# Substitutions in a nanobody against an ASCH domain-containing protein

Our target is an ASCH domain-containing protein from Eubacteriales.

Target sequence: MKKTVLSVSKEVFRARAAGERDREMWRVYLADHRGRVGSLYSARAVMPGDEVEVDLAERDGRLLPCLVWD

Starting nanobody, numbered sequentially along the chain: DVQLVESGGGLVQPGGSLRLSCAYSGSTLSIDFMDWYRQAPGKERELVAGINLQSTNYADSTNYADSVKGRFTISRDSAKNTVYLQMNSLKPEDTAVYYCNAIQVIADDYYQYWGQGTQVTVSS

A model of the two together, with the target as the first chain:
Amino acid sequence: MKKTVLSVSKEVFRARAAGERDREMWRVYLADHRGRVGSLYSARAVMPGDEVEVDLAERDGRLLPCLVWD
Amino acid sequence: DVQLVESGGGLVQPGGSLRLSCAYSGSTLSIDFMDWYRQAPGKERELVAGINLQSTNYADSTNYADSVKGRFTISRDSAKNTVYLQMNSLKPEDTAVYYCNAIQVIADDYYQYWGQGTQVTVSS
Repeated sequence: MKKTVLSVSKEVFRARAAGERDREMWRVYLADHRGRVGSLYSARAVMPGDEVEVDLAERDGRLLPCLVWD
Repeated sequence: DVQLVESGGGLVQPGGSLRLSCAYSGSTLSIDFMDWYRQAPGKERELVAGINLQSTNYADSTNYADSVKGRFTISRDSAKNTVYLQMNSLKPEDTAVYYCNAIQVIADDYYQYWGQGTQVTVSS
């Protein structure tokens, strides 16, 4: 499902355990069909107004929303 | 879910080269980050090199530990679902078990996967 990016917030996930590095990620804000705002994390930088593809991924027997890239 | 298979380790003389491979499978989604770590006997595991597989700016997609900069290169082959670590100018202090680490970003969370490790021994 295509959605338009409303806003983004750059976040740094700092490593807290040996063997992990810090990572930059983006919290991407999107609206549902009713205009309610939620967010997803993205490893790829995006800007407000970009179109993104949202799909479902299985994790631990549940389907969860995720951003998908070509 | 995701399976990681490392290969390419072995015994090599100082100044030699090896290329490690980490092949990933078991998910319909892309991996977002891939890192190489190493652990020598009696030492803590340390980051060697990492790559952001989703970055569109290749110059900013990789990072390296200071001890390997200029000698090691991380790269990817998306068609083969594989990340490589090219190790040149190997030194005895590079001797370690090398581990592949993968991260997937799903919803508002992160999930990690580890390989079993491959031994690299640099010795005369």

Every structure and binding effect here is a computed prediction, not a measurement.

## Leu29 to Ser, Tyr113 to Ala

We begin with a double mutant, which is predicted to bind about as strongly as the parent. By parent I mean the best design so far, which remains the starting nanobody.

In the binder's CDR1, Leu29 rests against target Ala57 and Cys66, whereas serine only grazes Ala57. In CDR3, Ala113 gives up a hydrogen bond to target Arg59. Those contacts may be dispensable, though a new hydrogen bond from binder Asn63 to target Arg21 could be compensating.

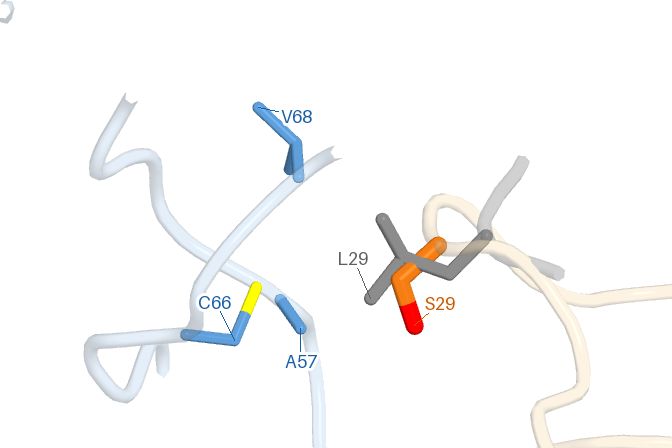
Leu29 to Ser, with the old side chain gray, the new one orange, and target Ala57, Cys66 and Val68 blue. The close-ups each come from a single predicted structure, whose polar contacts are dashed; a bond that most other predictions lack is treated as absent in the text.

## Leu29 to Val, Val105 to Trp, Ile106 to Phe, Asp108 to Trp

Set against the parent, this mutant is predicted to be far worse. It cannot be placed reliably on the target, so we have only the old contacts. Binder Val105, Ile106 and Asp108 already lie against target Met25, Tyr41, Ala57 and Leu64. Three large aromatics may overcrowd that surface, but we cannot separate them from the CDR1 change.

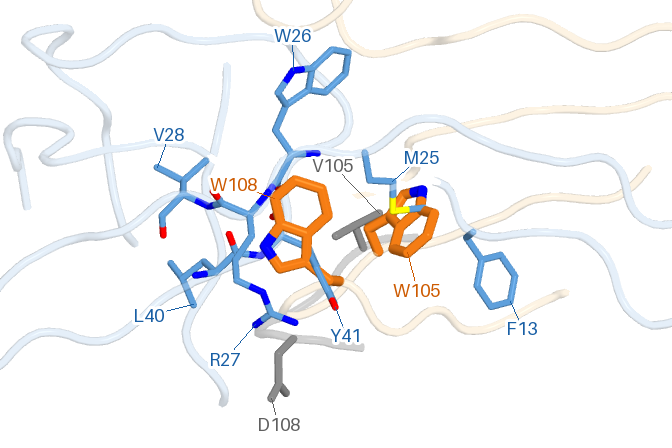
Asp108 to Trp and Val105 to Trp, overlaid on the parent's pose near target Phe13, Met25, Arg27 and Tyr41.

## Asp32 to Gly, Asp35 to Ser, Ile51 to Val, Tyr110 to Trp

Together, these substitutions are expected to strongly disfavor complex formation. Again, no dependable binding geometry emerges. In the parent, Asp35 forms salt bridges with target Arg21 and Arg23, and Tyr110 sits against target Phe13 and Met25. Removing that charge and enlarging that ring are both plausible causes, neither isolated here.

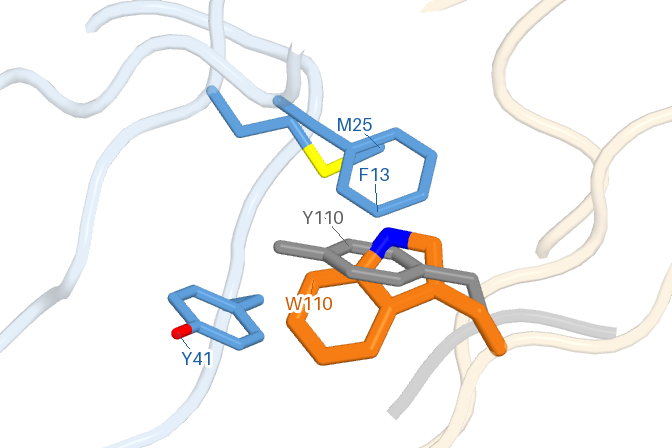
Tyr110 to Trp, overlaid on the parent's pose beside target Phe13, Met25 and Tyr41.

## Ala107 to Val, Gln112 to Tyr

When we assess this CDR3 pair, predicted binding is far weaker than the parent's. Binder Val107 keeps a backbone hydrogen bond with target Tyr41, loses the one with Pro65 and adds contact with Leu40. Binder Tyr112 preserves the hydrogen bond to target Glu20 and reaches Arg16. These modest changes don't explain so large a drop.

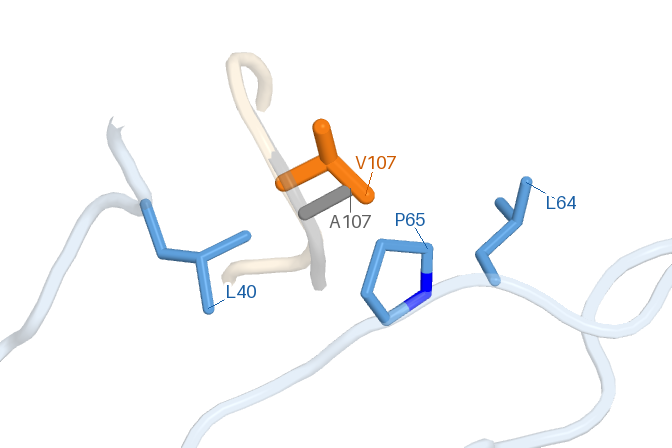
Ala107 to Val, with target Leu40, Leu64 and Pro65.

## Asn101 to Trp

Asn101 to Trp versus the parent: the prediction is worse. This CDR3 asparagine hardly reaches target Arg23, while tryptophan lies against it. However, binder Ile103 loses its own contact with Arg23, Tyr37 its hydrogen bond to the target's Arg21 backbone, and Gln54 its packing with target Arg44. The bulky ring seems to disturb more than it adds.

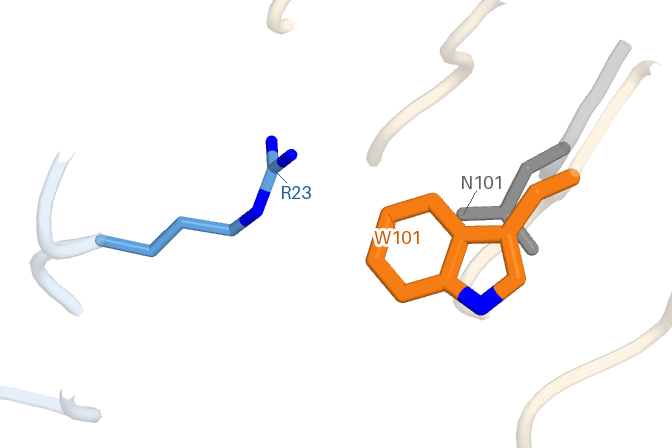
Asn101 to Trp beside target Arg23.

## Ala107 to Asn

Ala107 to Asn is expected to leave complex formation essentially unaffected, so we keep the parent. Both residues touch target Pro65 and make backbone-to-backbone hydrogen bonds with Tyr41 and Pro65. Such bonds need no particular side chain, which may explain the tolerance.

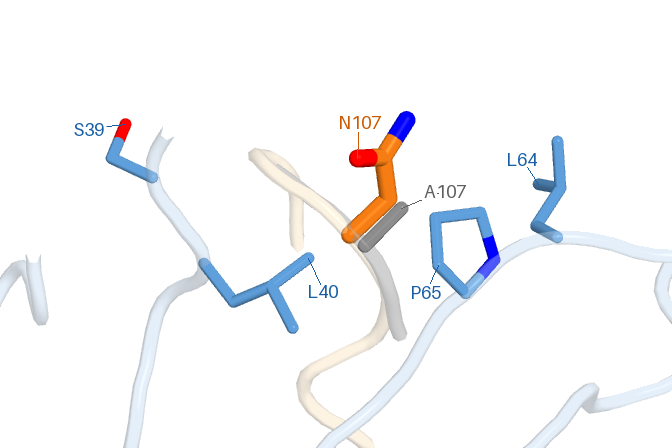
Ala107 to Asn, with target Ser39, Leu40, Leu64 and Pro65.

## Asp108 to Arg

For Asp108 to Arg, modelled binding is stronger than the parent's, and this mutant becomes the new parent. The CDR3 aspartate touches target Tyr41, and arginine extends that contact to Ser39. It also comes close to target Arg27, which should repel it. My inference is that the longer side chain's extra contact outweighs the like charge.

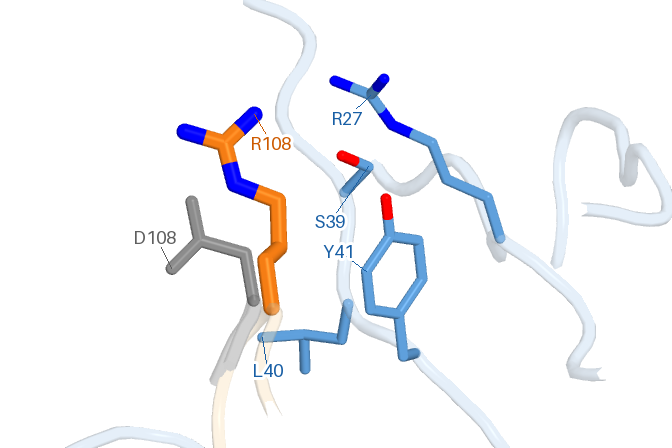
Asp108 to Arg, with target Arg27, Ser39, Leu40 and Tyr41.

## Val105 to Phe

Compared with the new parent, Val105 to Phe is computed to be worse. The ring keeps valine's contacts with target Met25 and Tyr41 and adds Ser42 and Ala43. But look further along CDR3: Asp109 loses a salt bridge to target Arg16, and Tyr110 loses both a backbone hydrogen bond to that arginine and contact with Met25. The extra bulk probably displaces the loop.

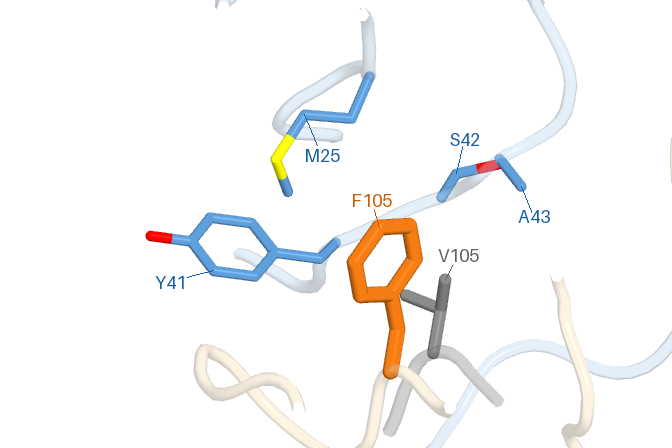
Val105 to Phe, with target Met25, Tyr41, Ser42 and Ala43.

## Ile103 to Phe, Gln104 to Met, Ile106 to Val, Ala107 to Asp

These four CDR3 substitutions are predicted to favor complex formation, and we carry them all forward.

Binder Phe103 keeps contact with target Arg23 and adds Phe13, both suitable partners for an aromatic ring. Met104 meets target Asp60, where glutamine only brushed Arg59. Val106 trades target Ala57 and Leu64 for Arg59 and Arg62. Asp107 gives up alanine's backbone hydrogen bonds and sits loosely near target Arg62. Meanwhile, binder Ser30 engages target Arg59, and binder Leu29 loses its contacts. The credit belongs to the whole set.

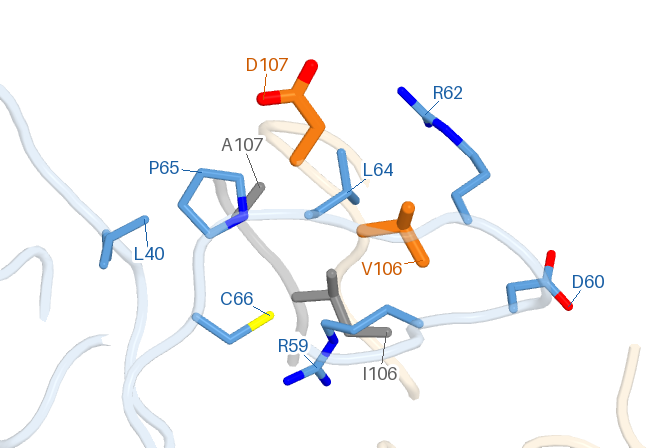
Ile106 to Val and Ala107 to Asp, with target Arg59, Asp60, Arg62, Leu64 and Pro65.

## Asp35 to Thr, Tyr111 to Glu

This mutant is predicted to bind far less strongly than the parent, and in a different orientation. Binder Thr35 merely brushes target Leu6, and the salt bridges to Arg21 and Arg23 are gone. Binder position 111 makes little contact before or after, so I suspect the lost aspartate, although the new glutamate could contribute.

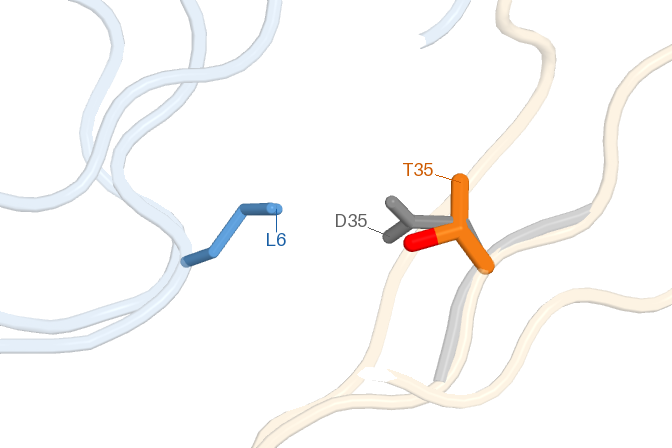
Asp35 to Thr near target Leu6, with the parent overlaid on the mutant's pose.

## Ser30 to Phe, Phe33 to Tyr

Against the parent, this CDR1 pair is predicted to be better, and both substitutions stay. Binder Phe30 lies against target Arg59, though without serine's backbone hydrogen bond. Tyr33 stays on target Arg23, leaves Met25 and Ala43, and hydrogen-bonds to the Glu24 backbone, presumably through its new hydroxyl. Binder Asn101 and Gln112 also gain hydrogen bonds to Arg23. This richer polar network may outweigh the bonds lost elsewhere, but we cannot credit either substitution alone.

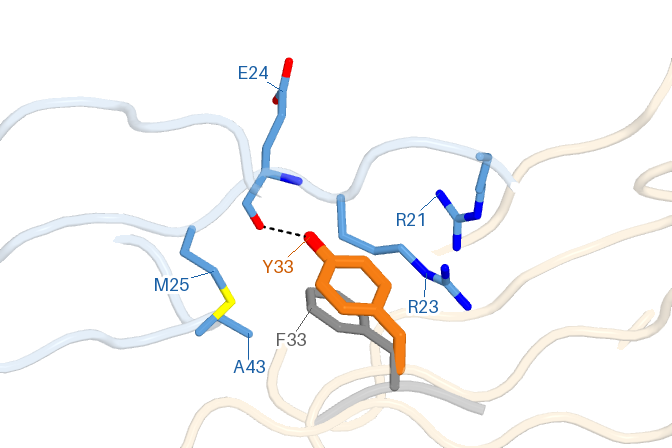
Phe33 to Tyr, with target Arg21, Arg23, Glu24, Met25 and Ala43.

## Asn52 to Val

Asn52 to Val is expected to disfavor complex formation. This CDR2 asparagine hydrogen-bonds to the backbone of target Ala43. Valine still touches that residue, but its side chain cannot make the bond. Binder Gln54 and Thr56 also lose packing with target Ala43 and Arg44, respectively, and new CDR1 contacts apparently don't compensate.

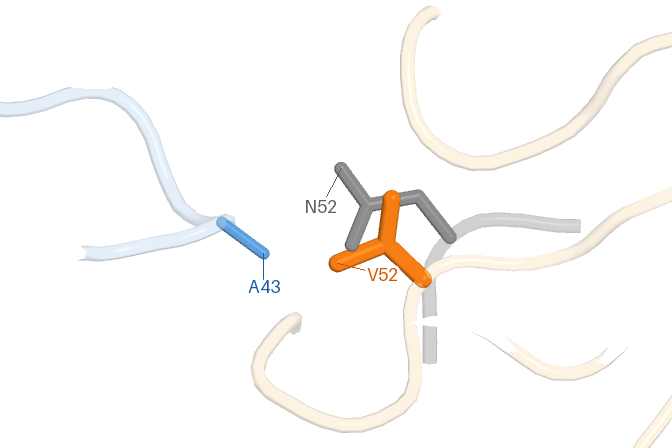
Asn52 to Val beside target Ala43.

## Phe30 to Val, Tyr33 to Asn, Asp107 to Glu, Tyr110 to His

Here, computed binding falls far below the parent's. Binder Val30 still meets target Arg59, and Glu107 keeps the salt bridge that Asp107 now makes with target Arg62. The likelier costs lie at the two tyrosines. Asn33 loses target Arg23 and Glu24, while His110 stays against target Phe13 and Arg16 but loses the hydrogen bonds to Arg14 and Arg16.

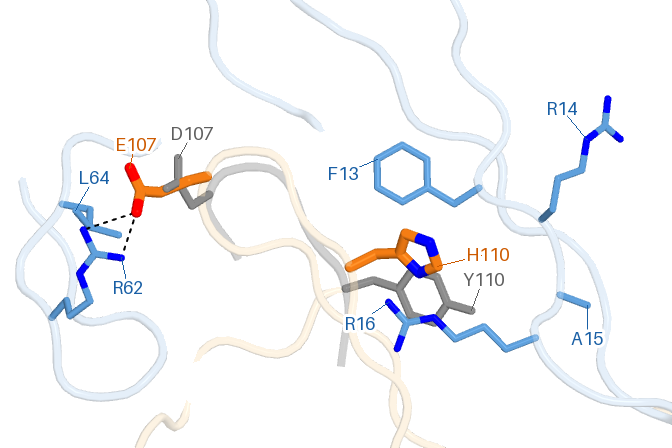
Tyr110 to His and Asp107 to Glu, with target Phe13, Arg14, Arg16 and Arg62.

## Tyr110 to Ile

Tyr110 to Ile versus the parent: the prediction is far worse. This time we see the position alone. Tyrosine nestles against target Phe13 and Arg16 and hydrogen-bonds to the backbones of Arg14 and Arg16. Isoleucine retains only the Phe13 contact, and binder Asp109 loses its salt bridge to Arg16. Hydrophobic contact alone appears insufficient here.

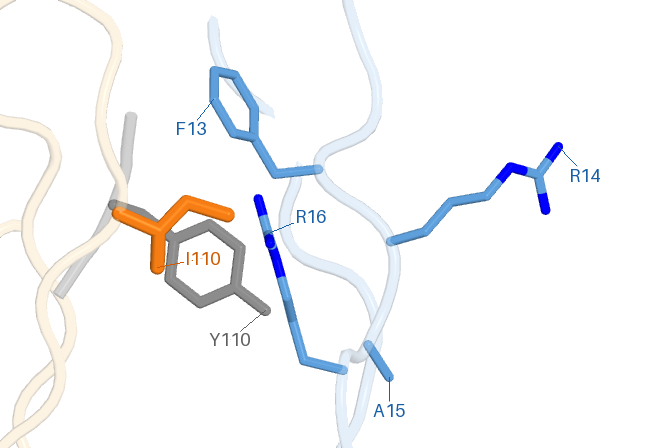
Tyr110 to Ile, with target Phe13, Arg14, Ala15 and Arg16.

## Thr28 to Pro, Asp32 to Pro

These two CDR1 prolines are predicted to disfavor complex formation. Position 28 lets go of target Glu58, and position 32 keeps target Met25 but loses Ala43. Binder Leu29 and Phe30 gain contacts, yet Val106 and Arg108 in CDR3 lose some. Proline restricts the backbone, so a reshaped CDR1 may be unsettling its neighboring loop.

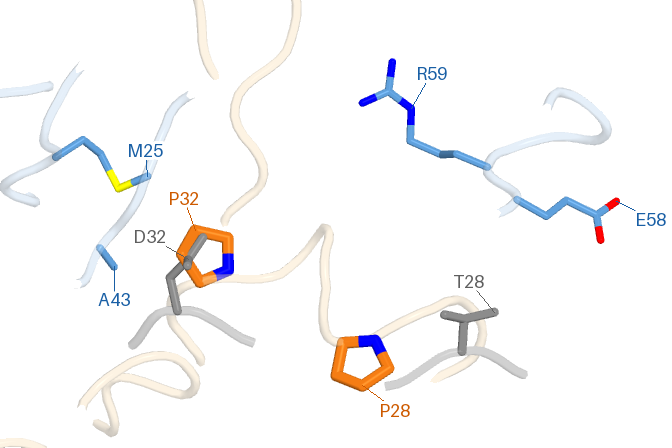
Asp32 to Pro and Thr28 to Pro, with target Met25, Ala43, Glu58 and Arg59.

## Asp35 to Gln, Gly50 to Arg, Phe103 to Pro, Arg108 to Gln

This mutant's modelled binding is far weaker than the parent's, and it docks differently. Binder positions 35, 50 and 103 make no lasting contact, while Gln108 moves to target Arg59 and Val68. Removing an acid and adding an arginine near target Arg21 plausibly spoils the charge match, though losing the Phe103 ring could matter too.

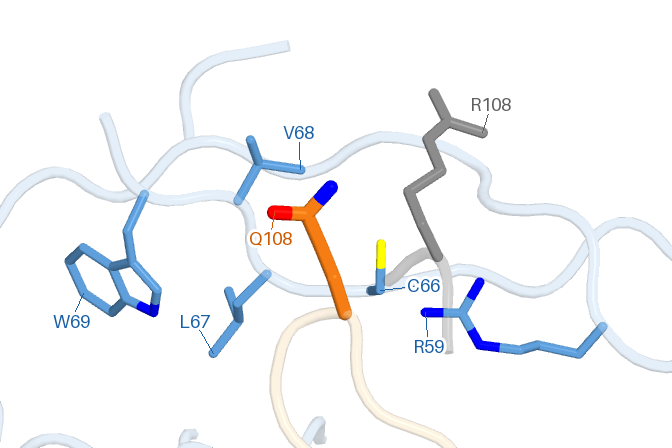
Arg108 to Gln near target Arg59, Cys66 and Val68, with the parent overlaid on the mutant's pose.

## Tyr111 to Ile

Tyr111 to Ile is expected to leave complex formation about where it was, and the parent stays. Isoleucine settles against target Asp60, which tyrosine only skims, and binder Met104 and Val105 gain contacts with target Arg59. So added contacts need not improve predicted binding.

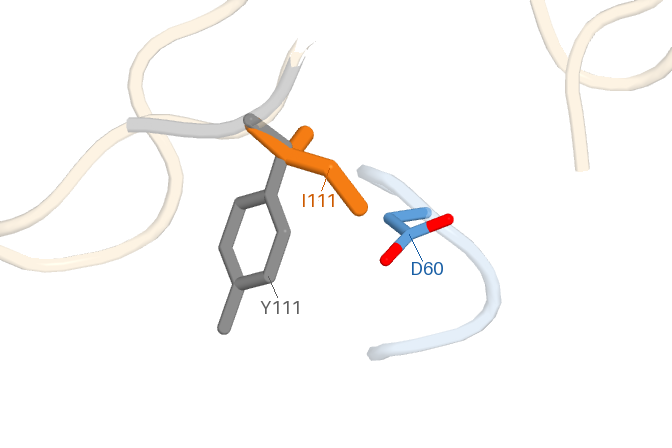
Tyr111 to Ile beside target Asp60.

## Tyr33 to Arg

Relative to the parent, Tyr33 to Arg is predicted to be far worse. We lose the ring against target Arg23 and the hydrogen bond to the Glu24 backbone. In their place, a positive charge sits close to target Arg21 and Arg23, so repulsion probably compounds the loss.

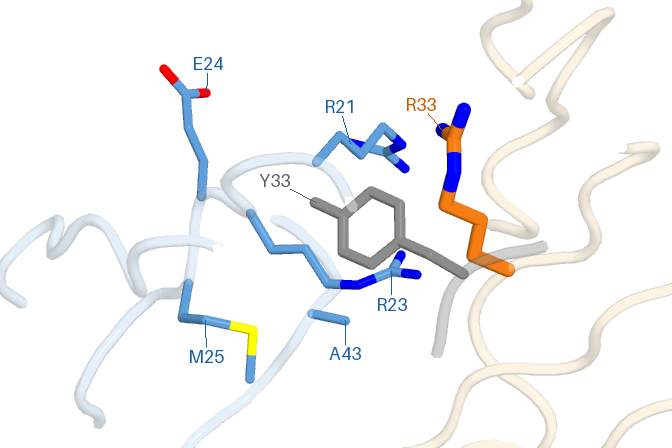
Tyr33 to Arg, with target Arg21, Arg23, Glu24, Met25 and Ala43.

## What this target wants from a binder

Our best design combines Ser30 to Phe, Phe33 to Tyr, Ile103 to Phe, Gln104 to Met, Ile106 to Val, Ala107 to Asp and Asp108 to Arg. Its predicted binding is far better than the starting nanobody's, and its interface is modelled with confidence.

Final sequence: DVQLVESGGGLVQPGGSLRLSCAYSGSTLFIDYMDWYRQAPGKERELVAGINLQSTNYADSTNYADSVKGRFTISRDSAKNTVYLQMNSLKPEDTAVYYCNAFMVVDRDYYQYWGQGTQVTVSS

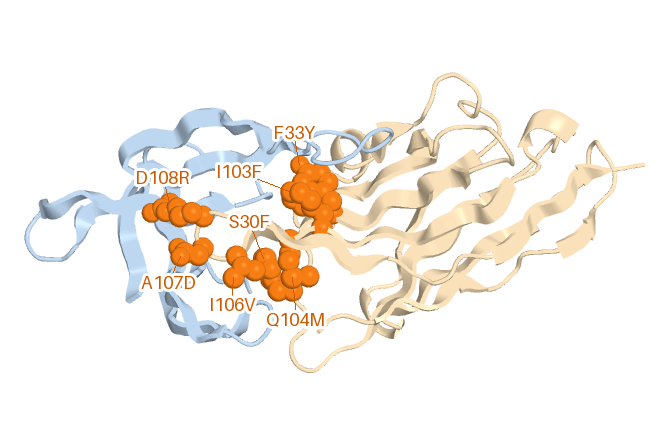
The whole final complex, with the target pale blue, the binder pale orange and the substituted side chains as orange spheres.

Around target Arg21 and Arg23, the predictions favor an acid at binder position 35, tyrosine at 33 and an aromatic ring at 103. The evidence for 35 and 103 comes only from combined substitutions. At target Phe13 through Arg16, they favor binder Tyr110, which offers both a ring and hydrogen bonds, with acidic Asp109 beside it.

Near target Tyr41 and Ala43, the preferred binder residues are a compact valine at 105, a long arginine at 108 and a hydrogen-bonding asparagine at 52. Along target Arg59 through Arg62, binder Phe30, Met104 and Val106 supply packing and Asp107 a complementary charge, though none is tested alone. Binder position 111 accepts either tyrosine or isoleucine.

The predictions argue against positive charge facing target Arg21 and Arg23, and against removing binder Asp35 or Tyr110. They also disfavor bulky rings at binder positions 101 and 105, and the pair of prolines in CDR1. Above all, they suggest weighing each new contact against the ones it displaces.